# Editing a nanobody against a DUF695 domain-containing protein

The target was a DUF695 domain-containing protein from a Gammaproteobacteria bacterium.

Target sequence: MSEELEKLDGEDSAILNKRGWFLVTYFQTREGDTNSNAYDLAVEKANSIDRQTGIRTRKKGNHTLFEIWEKW

Starting nanobody, numbered sequentially rather than by an antibody scheme: QVQLVETGGGSVQAGDSLTLSCAASERITYLEILGWYRQVPGKEREPVAALLEDHAYHNYADSVEGRFTISRDNAKNTMYLRMSSLKPEDTAVYYCAARENDQLSYGIDYWGQGTQVTVSS

Structure prediction before any mutation:
């Protein structure tokens, strides 16, 4: 079953949590890593969840994080 | 072989407190303990609390916010869930969950065996 993933970029974690979103896991890549498939893996993980999901992309230090959130 | 071990479960009465512990069998730099889930028989496992990255973010399910506190003791590589003001609705098997820090890991999650928490009226 294919679902369109909600983009949660720019949302605050506490706000997402109050709206019923719960962080499941994340994948990450380092700055300059052109061989990373972290986003593709995050999308595959998010699509495997039998609930409404979303991805929040954010930076932490020299990493980019692709966070998978699910709606409860 | 790395194992996640939950302890601290038990039977208590409504209003009581209980603290769960989750530890990896040894400190492993590639394993990140994410938090706690719970499961009532016949229902899907649901999130309870998570503690992310350098303790910058705490996530709690609405049903436990204000009553449960997640924390980590890095020296012991142990994550705790302090549960206060327990209700019969909190009765479940509680699992800790971990992921590998490898950015290329796909869907590899580690679960503990679970610890039963039973709250009587």
């Amino acid at each position: 079953m294919s679902e369109e993933l909600e983009k949660l970029d720019g949302e605050d974690s506490a706000i997402l949590n109050k709206r019923g979103w719960f962080l499941v896991t994340y994948f990450q890549t380092r700055e300059g890593d052109t061989n990373s498939n972290a986003y593709d893996l995050a999308v595959e993980k998010a699509n495997s969840i039998d609930r409404q999901t979303g991805i929040r992309t954010r930076k932490k230090g020299n990493h980019t994080l692709f966070e998978i959130w699910e709606k409860w | 072989q790395v194992q996640l071990v939950e302890t601290g479960g038990g039977s208590v009465q409504a209003g009581d407190s209980l603290t769960l512990s989750c530890a990896a069998s040894e400190r492993i730099t590639y394993l990140e303990i994410l938090g706690w889930y719970r499961q009532v028989p016949g229902k899907e496992r649901e999130p309870v609390a998570a503690l992310l990255e350098d303790h910058a973010y705490h996530n709690y399910a609405d049903s436990v916010e204000g009553r449960f506190t997640i924390s980590r003791d890095n020296a012991k590589n142990t994550m705790y869930l302090r549960m206060s003001s327990l209700k019969p609705e909190d009765t479940a098997v509680y699992y800790c969950a971990a992921r590998e820090n490898d950015q290329l890991s796909y869907g590899i999650d580690y679960w503990g065996q679970g610890t039963q928490v039973t709250v009587s009226s």

Structures and outcomes alike were computed, not measured, so every verdict on binding is a prediction drawn from a modelled interface.

## The binder's CDR loops

Round 1 combined L52→I in CDR2 with S105→G in CDR3, and the variant's predicted affinity came out behind that of the incumbent, the best design so far, here the starting nanobody. Isoleucine moves a branch closer to the backbone, and glycine makes a loop more flexible. Neither design could be placed reliably on the target, so no contact explained the loss.

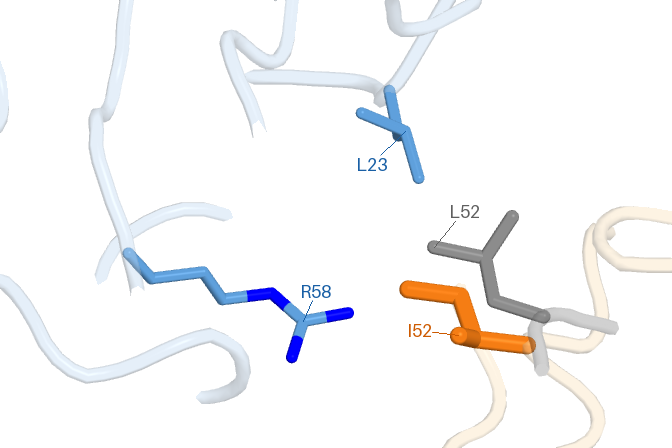
The binder's L52→I edit with target L23 and R58, showing the old side chain in gray, the new one in orange and target residues in blue. Here and below, any dashes link polar atoms that lie close in one sampled model; a bond that most other predictions lack is treated as absent in the text.

Round 2 paired L52→I with N101→R in CDR3, and the complex was predicted to be looser than the incumbent's. Arginine brought length and positive charge in place of a small amide, but without a dependable model its effect could not be traced.

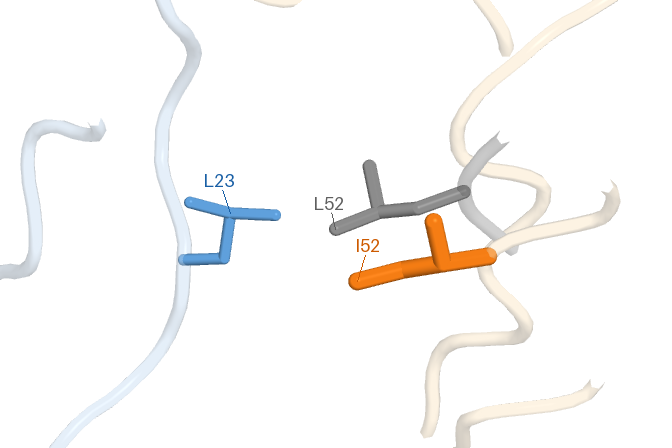
The binder's L52→I edit with target L23.

In round 3, the outcome of I33→A in CDR1 together with L52→I was a predicted loss of engagement. Alanine removed most of a hydrophobic side chain, although the binder's placement remained too uncertain to say what that cost.

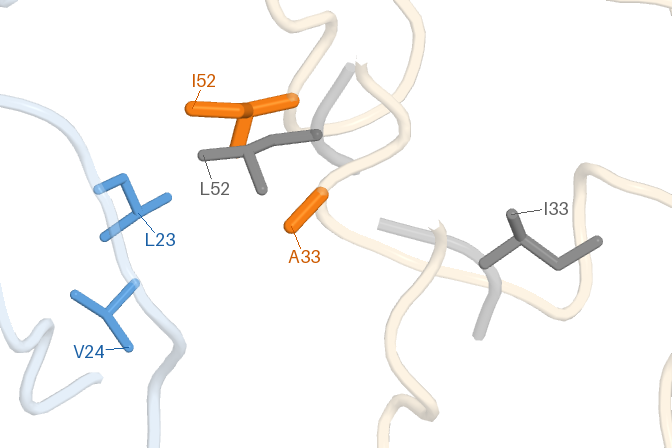
The binder's L52→I and I33→A edits with target L23 and V24.

Round 4 tested R99→A in CDR3, and the variant was predicted to bind more weakly than the incumbent. This single edit removed a positive charge and several hydrogen-bond donors. The arginine therefore seemed useful, though neither model reliably identified a partner for it.

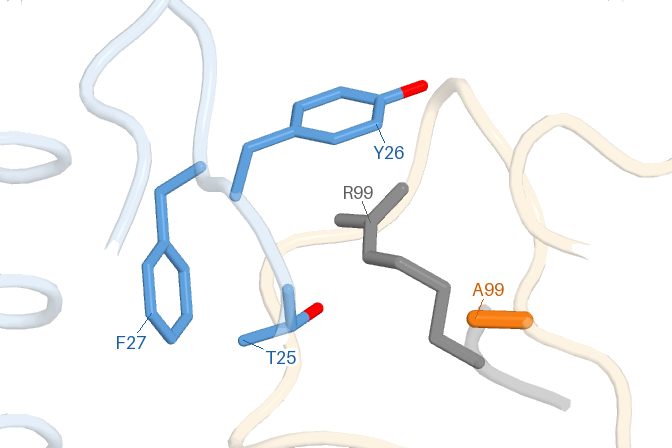
The binder's R99→A edit with target T25, Y26 and F27.

## CDR2 and CDR3 against the target's surface

Round 5 introduced H55→G in CDR2 and D109→Q in CDR3, and predicted recognition of the target was better. The binder now settled into a credible position. Its Q109 formed a hydrogen bond with the backbone of V24, in the target strand running from F22 to Q28, while its G55 made no lasting contact.

Glutamine reaches further than aspartate and can donate a hydrogen bond as well as accept one, which may suit an exposed strand backbone. Glycine could have helped indirectly by relaxing CDR2, so neither edit could take sole credit. Both were carried forward in the new incumbent.

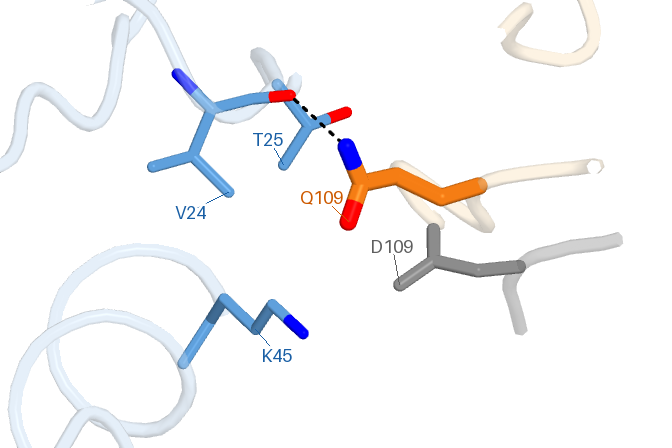
The binder's D109→Q edit with target V24, T25 and K45.

Round 6 assessed L52→I and N101→R on this new background, and predicted binding was about on par with the incumbent's. The binder's I52 lay against target L23 and W69, as the leucine had, and its neighbour E53 gained contact with target R58. Binder N101 had grazed target Y26 and Q28, whereas the arginine brushed only Q28 and found no charged partner. Neither edit was kept.

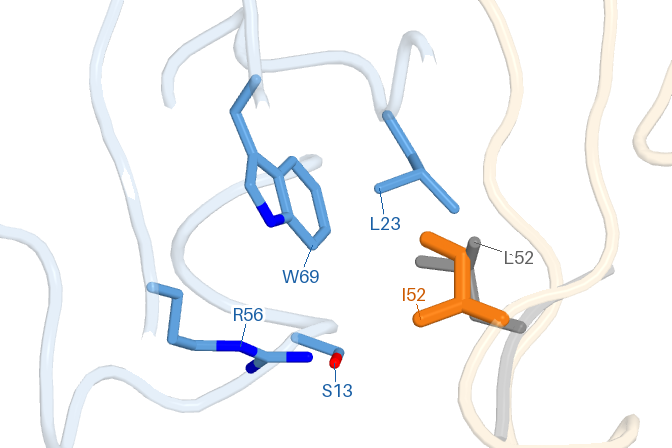
The binder's L52→I edit with target S13, L23, R56 and W69.

Round 7 made the CDR3 edit G107→Y, and the variant's computed affinity fell behind the incumbent's. The glycine had lightly touched target T25 and F27, but with tyrosine the binder no longer had a reliable placement. The loop may have passed too close to the strand to admit a ring, or needed a backbone shape that glycine adopts most easily.

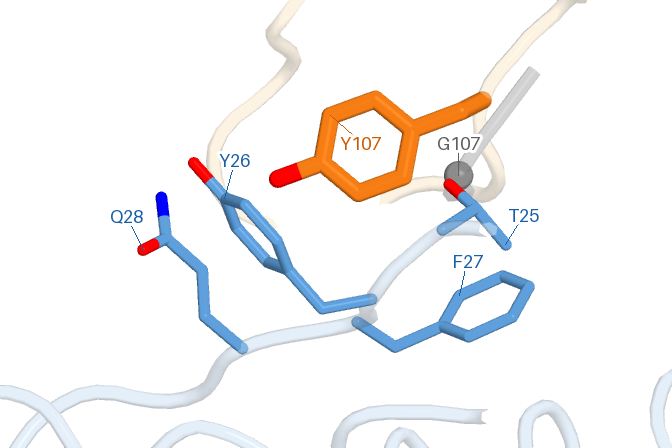
The binder's G107→Y edit with target T25, Y26, F27 and Q28.

Round 8 joined Y57→T in CDR2 to R99→G, giving a complex expected to be looser than the incumbent's. Binder Y57 had hydrogen-bonded to target D12 and rested on the helical residues S13 and A14. Binder R99 had lain against target Y26 and hydrogen-bonded to both its side chain and its backbone. Threonine and glycine probably lacked the reach to replace these contacts, and the variant's position became uncertain. The loss could not be divided between the edits.

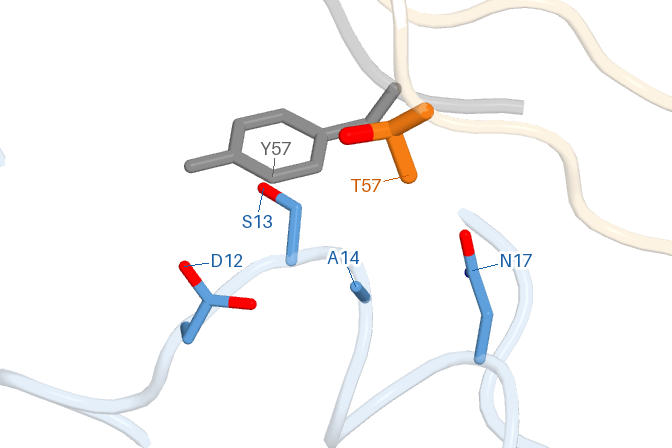
The binder's Y57→T edit with target D12, S13, A14 and N17.

In round 9, the outcome of L52→I alone was a predicted improvement in engagement. Isoleucine kept the leucine's hydrophobic partners, target L23 and W69, and binder E53 again came to rest against target R58. The different branching may have shifted CDR2 into a better fit.

The edit was carried forward. Comparison with round 6 suggested that N101→R had cancelled its benefit there. Its poor showing in rounds 1 to 3 could have reflected the accompanying edits or the different background.

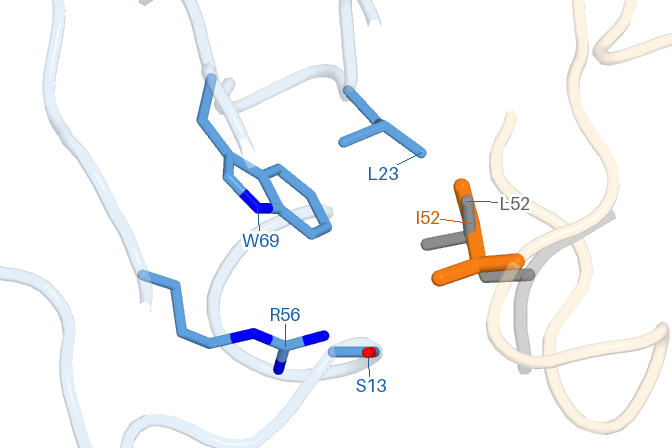
The binder's L52→I edit with target S13, L23, R56 and W69.

## CDR3 and the target strand around Y26

Round 10 set H58→N in CDR2 and G107→E against the updated incumbent, and the variant was predicted to bind far more weakly. Binder H58 had only skimmed target N17, whereas the backbone of binder G107 now made a hydrogen bond to target T25. The variant could not be positioned with confidence. Crowding or charge from the glutamate was a plausible cause, although H58→N was not tested separately.

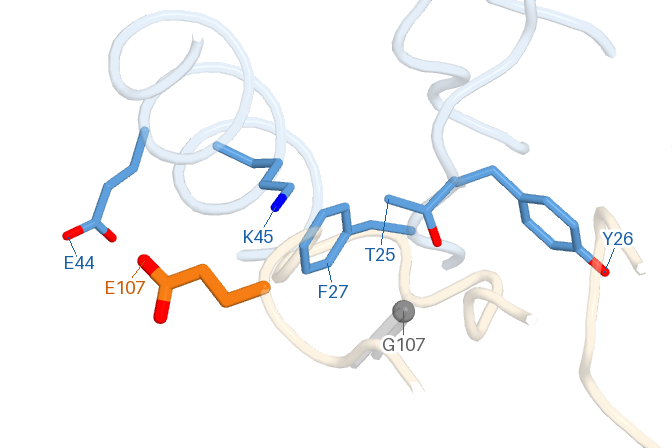
The binder's G107→E edit, laid onto the earlier design's pose, with target T25, Y26, F27, E44 and K45.

In round 11, which combined R99→V and G107→R, predicted recognition was far poorer. Valine could not supply the side-chain hydrogen bonds that binder R99 had made to target Y26, and arginine added bulk where binder G107 had bonded to target T25. No dependable binding arrangement remained. Since both charges had now fared badly at position 107, size or backbone shape seemed the likelier problem, though each had come with a second edit.

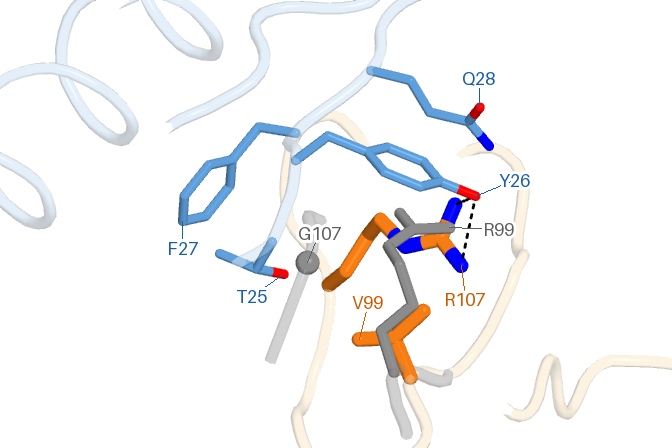
The binder's G107→R and R99→V edits with target T25, Y26, F27 and Q28.

Round 12 assessed E32→D in CDR1 with G107→S, and predicted binding was far weaker than the incumbent's. Binder E32 had pressed against target Y26 and hydrogen-bonded to it, next to the bond between binder G107 and target T25. The variant's placement was again unreliable. Either the shorter acid or the added serine side chain might have disturbed this stretch, and this round alone could not distinguish them.

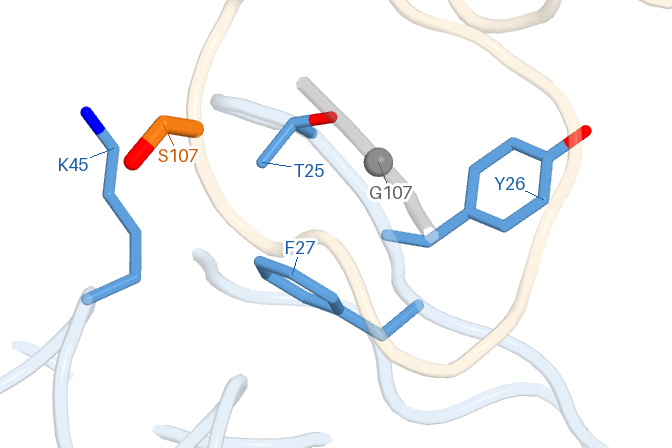
The binder's G107→S edit, laid onto the earlier design's pose, with target T25, Y26, F27 and K45.

Round 13 paired E32→D with Y106→G in CDR3, and the variant's predicted affinity came out far ahead of the incumbent's. Binder D32 preserved both the hydrogen bond and the packing with target Y26. Binder Y106 had leaned on target L41, and the glycine instead lightly met T25, Y26 and F27. Binder I33 gained packing against target L23 and T25. The gain came despite binder N59 losing contact with target F22, and binder E53 approaching the like-charged target E67.

Removing the ring and shortening the acid may have let CDR3 and CDR1 sit closer to the strand, though their contributions were not separated. Both edits were carried forward. Because aspartate was tolerated here, G107→S became the likelier cause of the loss in round 12.

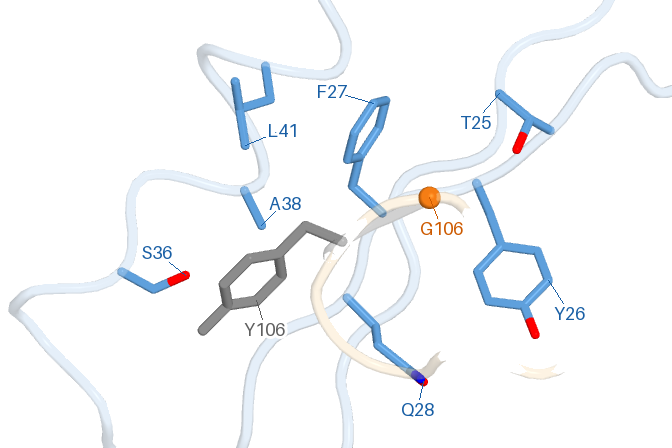
The binder's Y106→G edit with target T25, Y26, F27, Q28, S36, A38 and L41.

## The target's L23 patch and the helix beside D12

Round 14 combined I33→A with H58→T, and the complex was predicted to be far looser than the incumbent's. Binder I33 had covered target L23, T25 and Y26, while binder H58 had made only glancing contact with target N17. The variant had no trustworthy placement. Lost hydrophobic packing was the more natural explanation, since alanine could hardly span those residues, but H58→T may also have contributed.

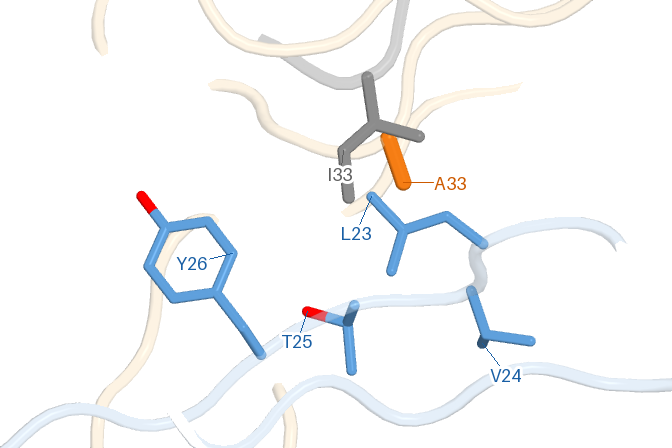
The binder's I33→A edit with target L23, V24, T25 and Y26.

In round 15, the outcome of I52→V with S105→T was a predicted loss of engagement. Binder V52 still met target L23 and W69. Binder S105 had held no persistent contact, and the threonine just reached target L41. The unfavorable approach of binder E53 to target E67 even disappeared, so the contacts did not explain the result. Valine, one carbon smaller, may have filled the hydrophobic patch less well, or threonine may have constrained CDR3.

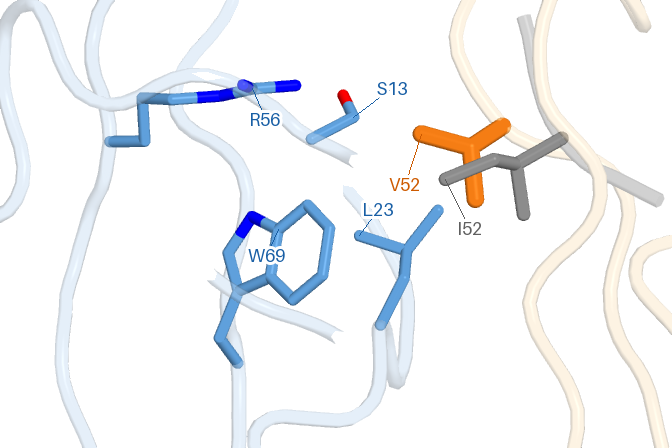
The binder's I52→V edit with target S13, L23, R56 and W69.

Round 16 tested Y57→I alone, and the variant was expected to bind more weakly than the incumbent. The binder's tyrosine had hydrogen-bonded to target D12 and lain across D12, S13 and A14, whereas isoleucine retained only the contact with S13. Elsewhere, binder R99 lost a hydrogen bond to target Y26. The start of this helix appeared to favor a broad ring with a hydroxyl at its far end, a combination also missing from the threonine of round 8.

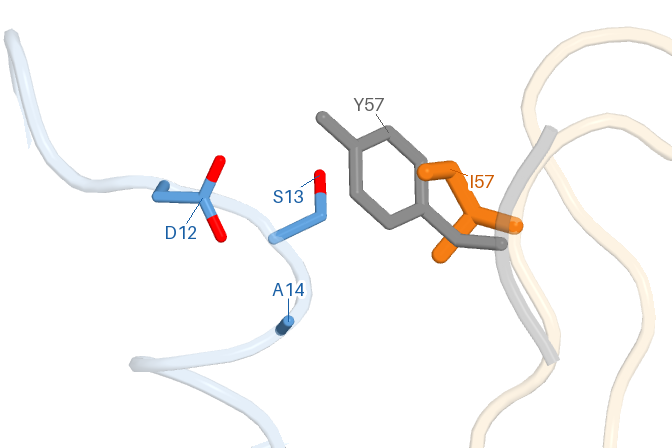
The binder's Y57→I edit with target D12, S13 and A14.

In round 17, with I33→A and Y57→I together, predicted recognition was far poorer than the incumbent's. The edits cut back the side chains that had engaged target L23, T25 and Y26 on the strand and D12, S13 and A14 at the helix, and the binder's position became indeterminate. Y57→I alone had caused a smaller loss and left a credible complex, so the further damage pointed to I33→A.

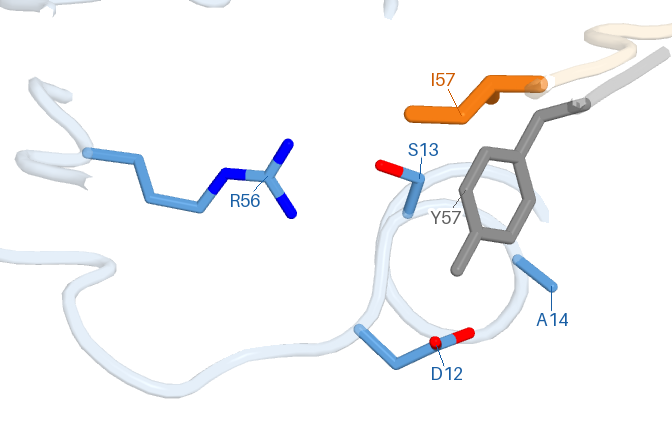
The binder's Y57→I edit, laid onto the earlier design's pose, with target D12, S13, A14 and R56.

## The interface as a whole

The best design was the incumbent from round 13, carrying E32→D, L52→I, H55→G, Y106→G and D109→Q. It was predicted to bind far better than the starting nanobody, with moderate confidence in its modelled interface.

Final sequence: QVQLVETGGGSVQAGDSLTLSCAASERITYLDILGWYRQVPGKEREPVAALIEDGAYHNYADSVEGRFTISRDNAKNTMYLRMSSLKPEDTAVYYCAARENDQLSGGIQYWGQGTQVTVSS

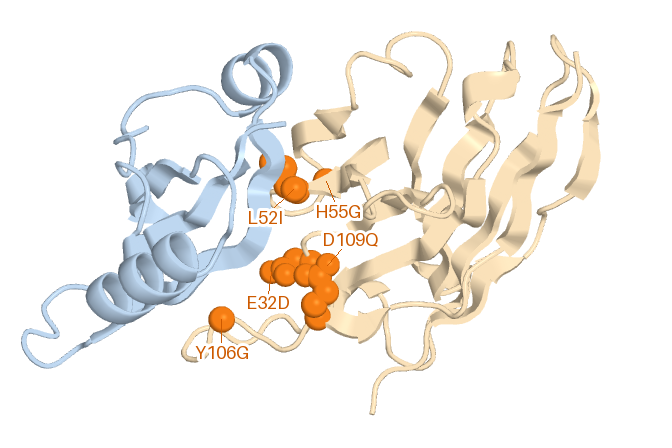
The whole final complex, with the target in pale blue, the binder in pale orange and side chains that differ from the start as orange spheres.

The predictions favored a binder that engaged the target's F22–Q28 strand with both polar and hydrophobic groups. Target Y26 received hydrogen bonds and packing from an acid at binder position 32 and an arginine at 99, while target Q28 bonded to the backbone of binder Q103. Target L23 and its neighbours T25 and W69 were best served by isoleucines at binder positions 33 and 52. Target D12, S13 and A14 favored tyrosine at 57. Glycine at 55 with glutamine at 109 helped as a pair, as did aspartate at 32 with glycine at 106.

Other modelled contacts were never tested by editing. Binder E53 and D54 formed salt bridges with target R56 and K60, respectively, and binder N59 and Y60 met target N17. In the binder's framework, E44 formed a salt bridge with target R51 and joined E46 and P47 against target W72.

The predictions argued against shrinking binder I33 or R99, removing the hydroxyl-bearing ring at 57, or giving position 107 a side chain, although several of those edits were tried only in pairs. Overall, they favored close hydrophobic packing around target L23, hydrogen-bond partners for target Y26 and D12, and glycines where CDR3 ran alongside the strand.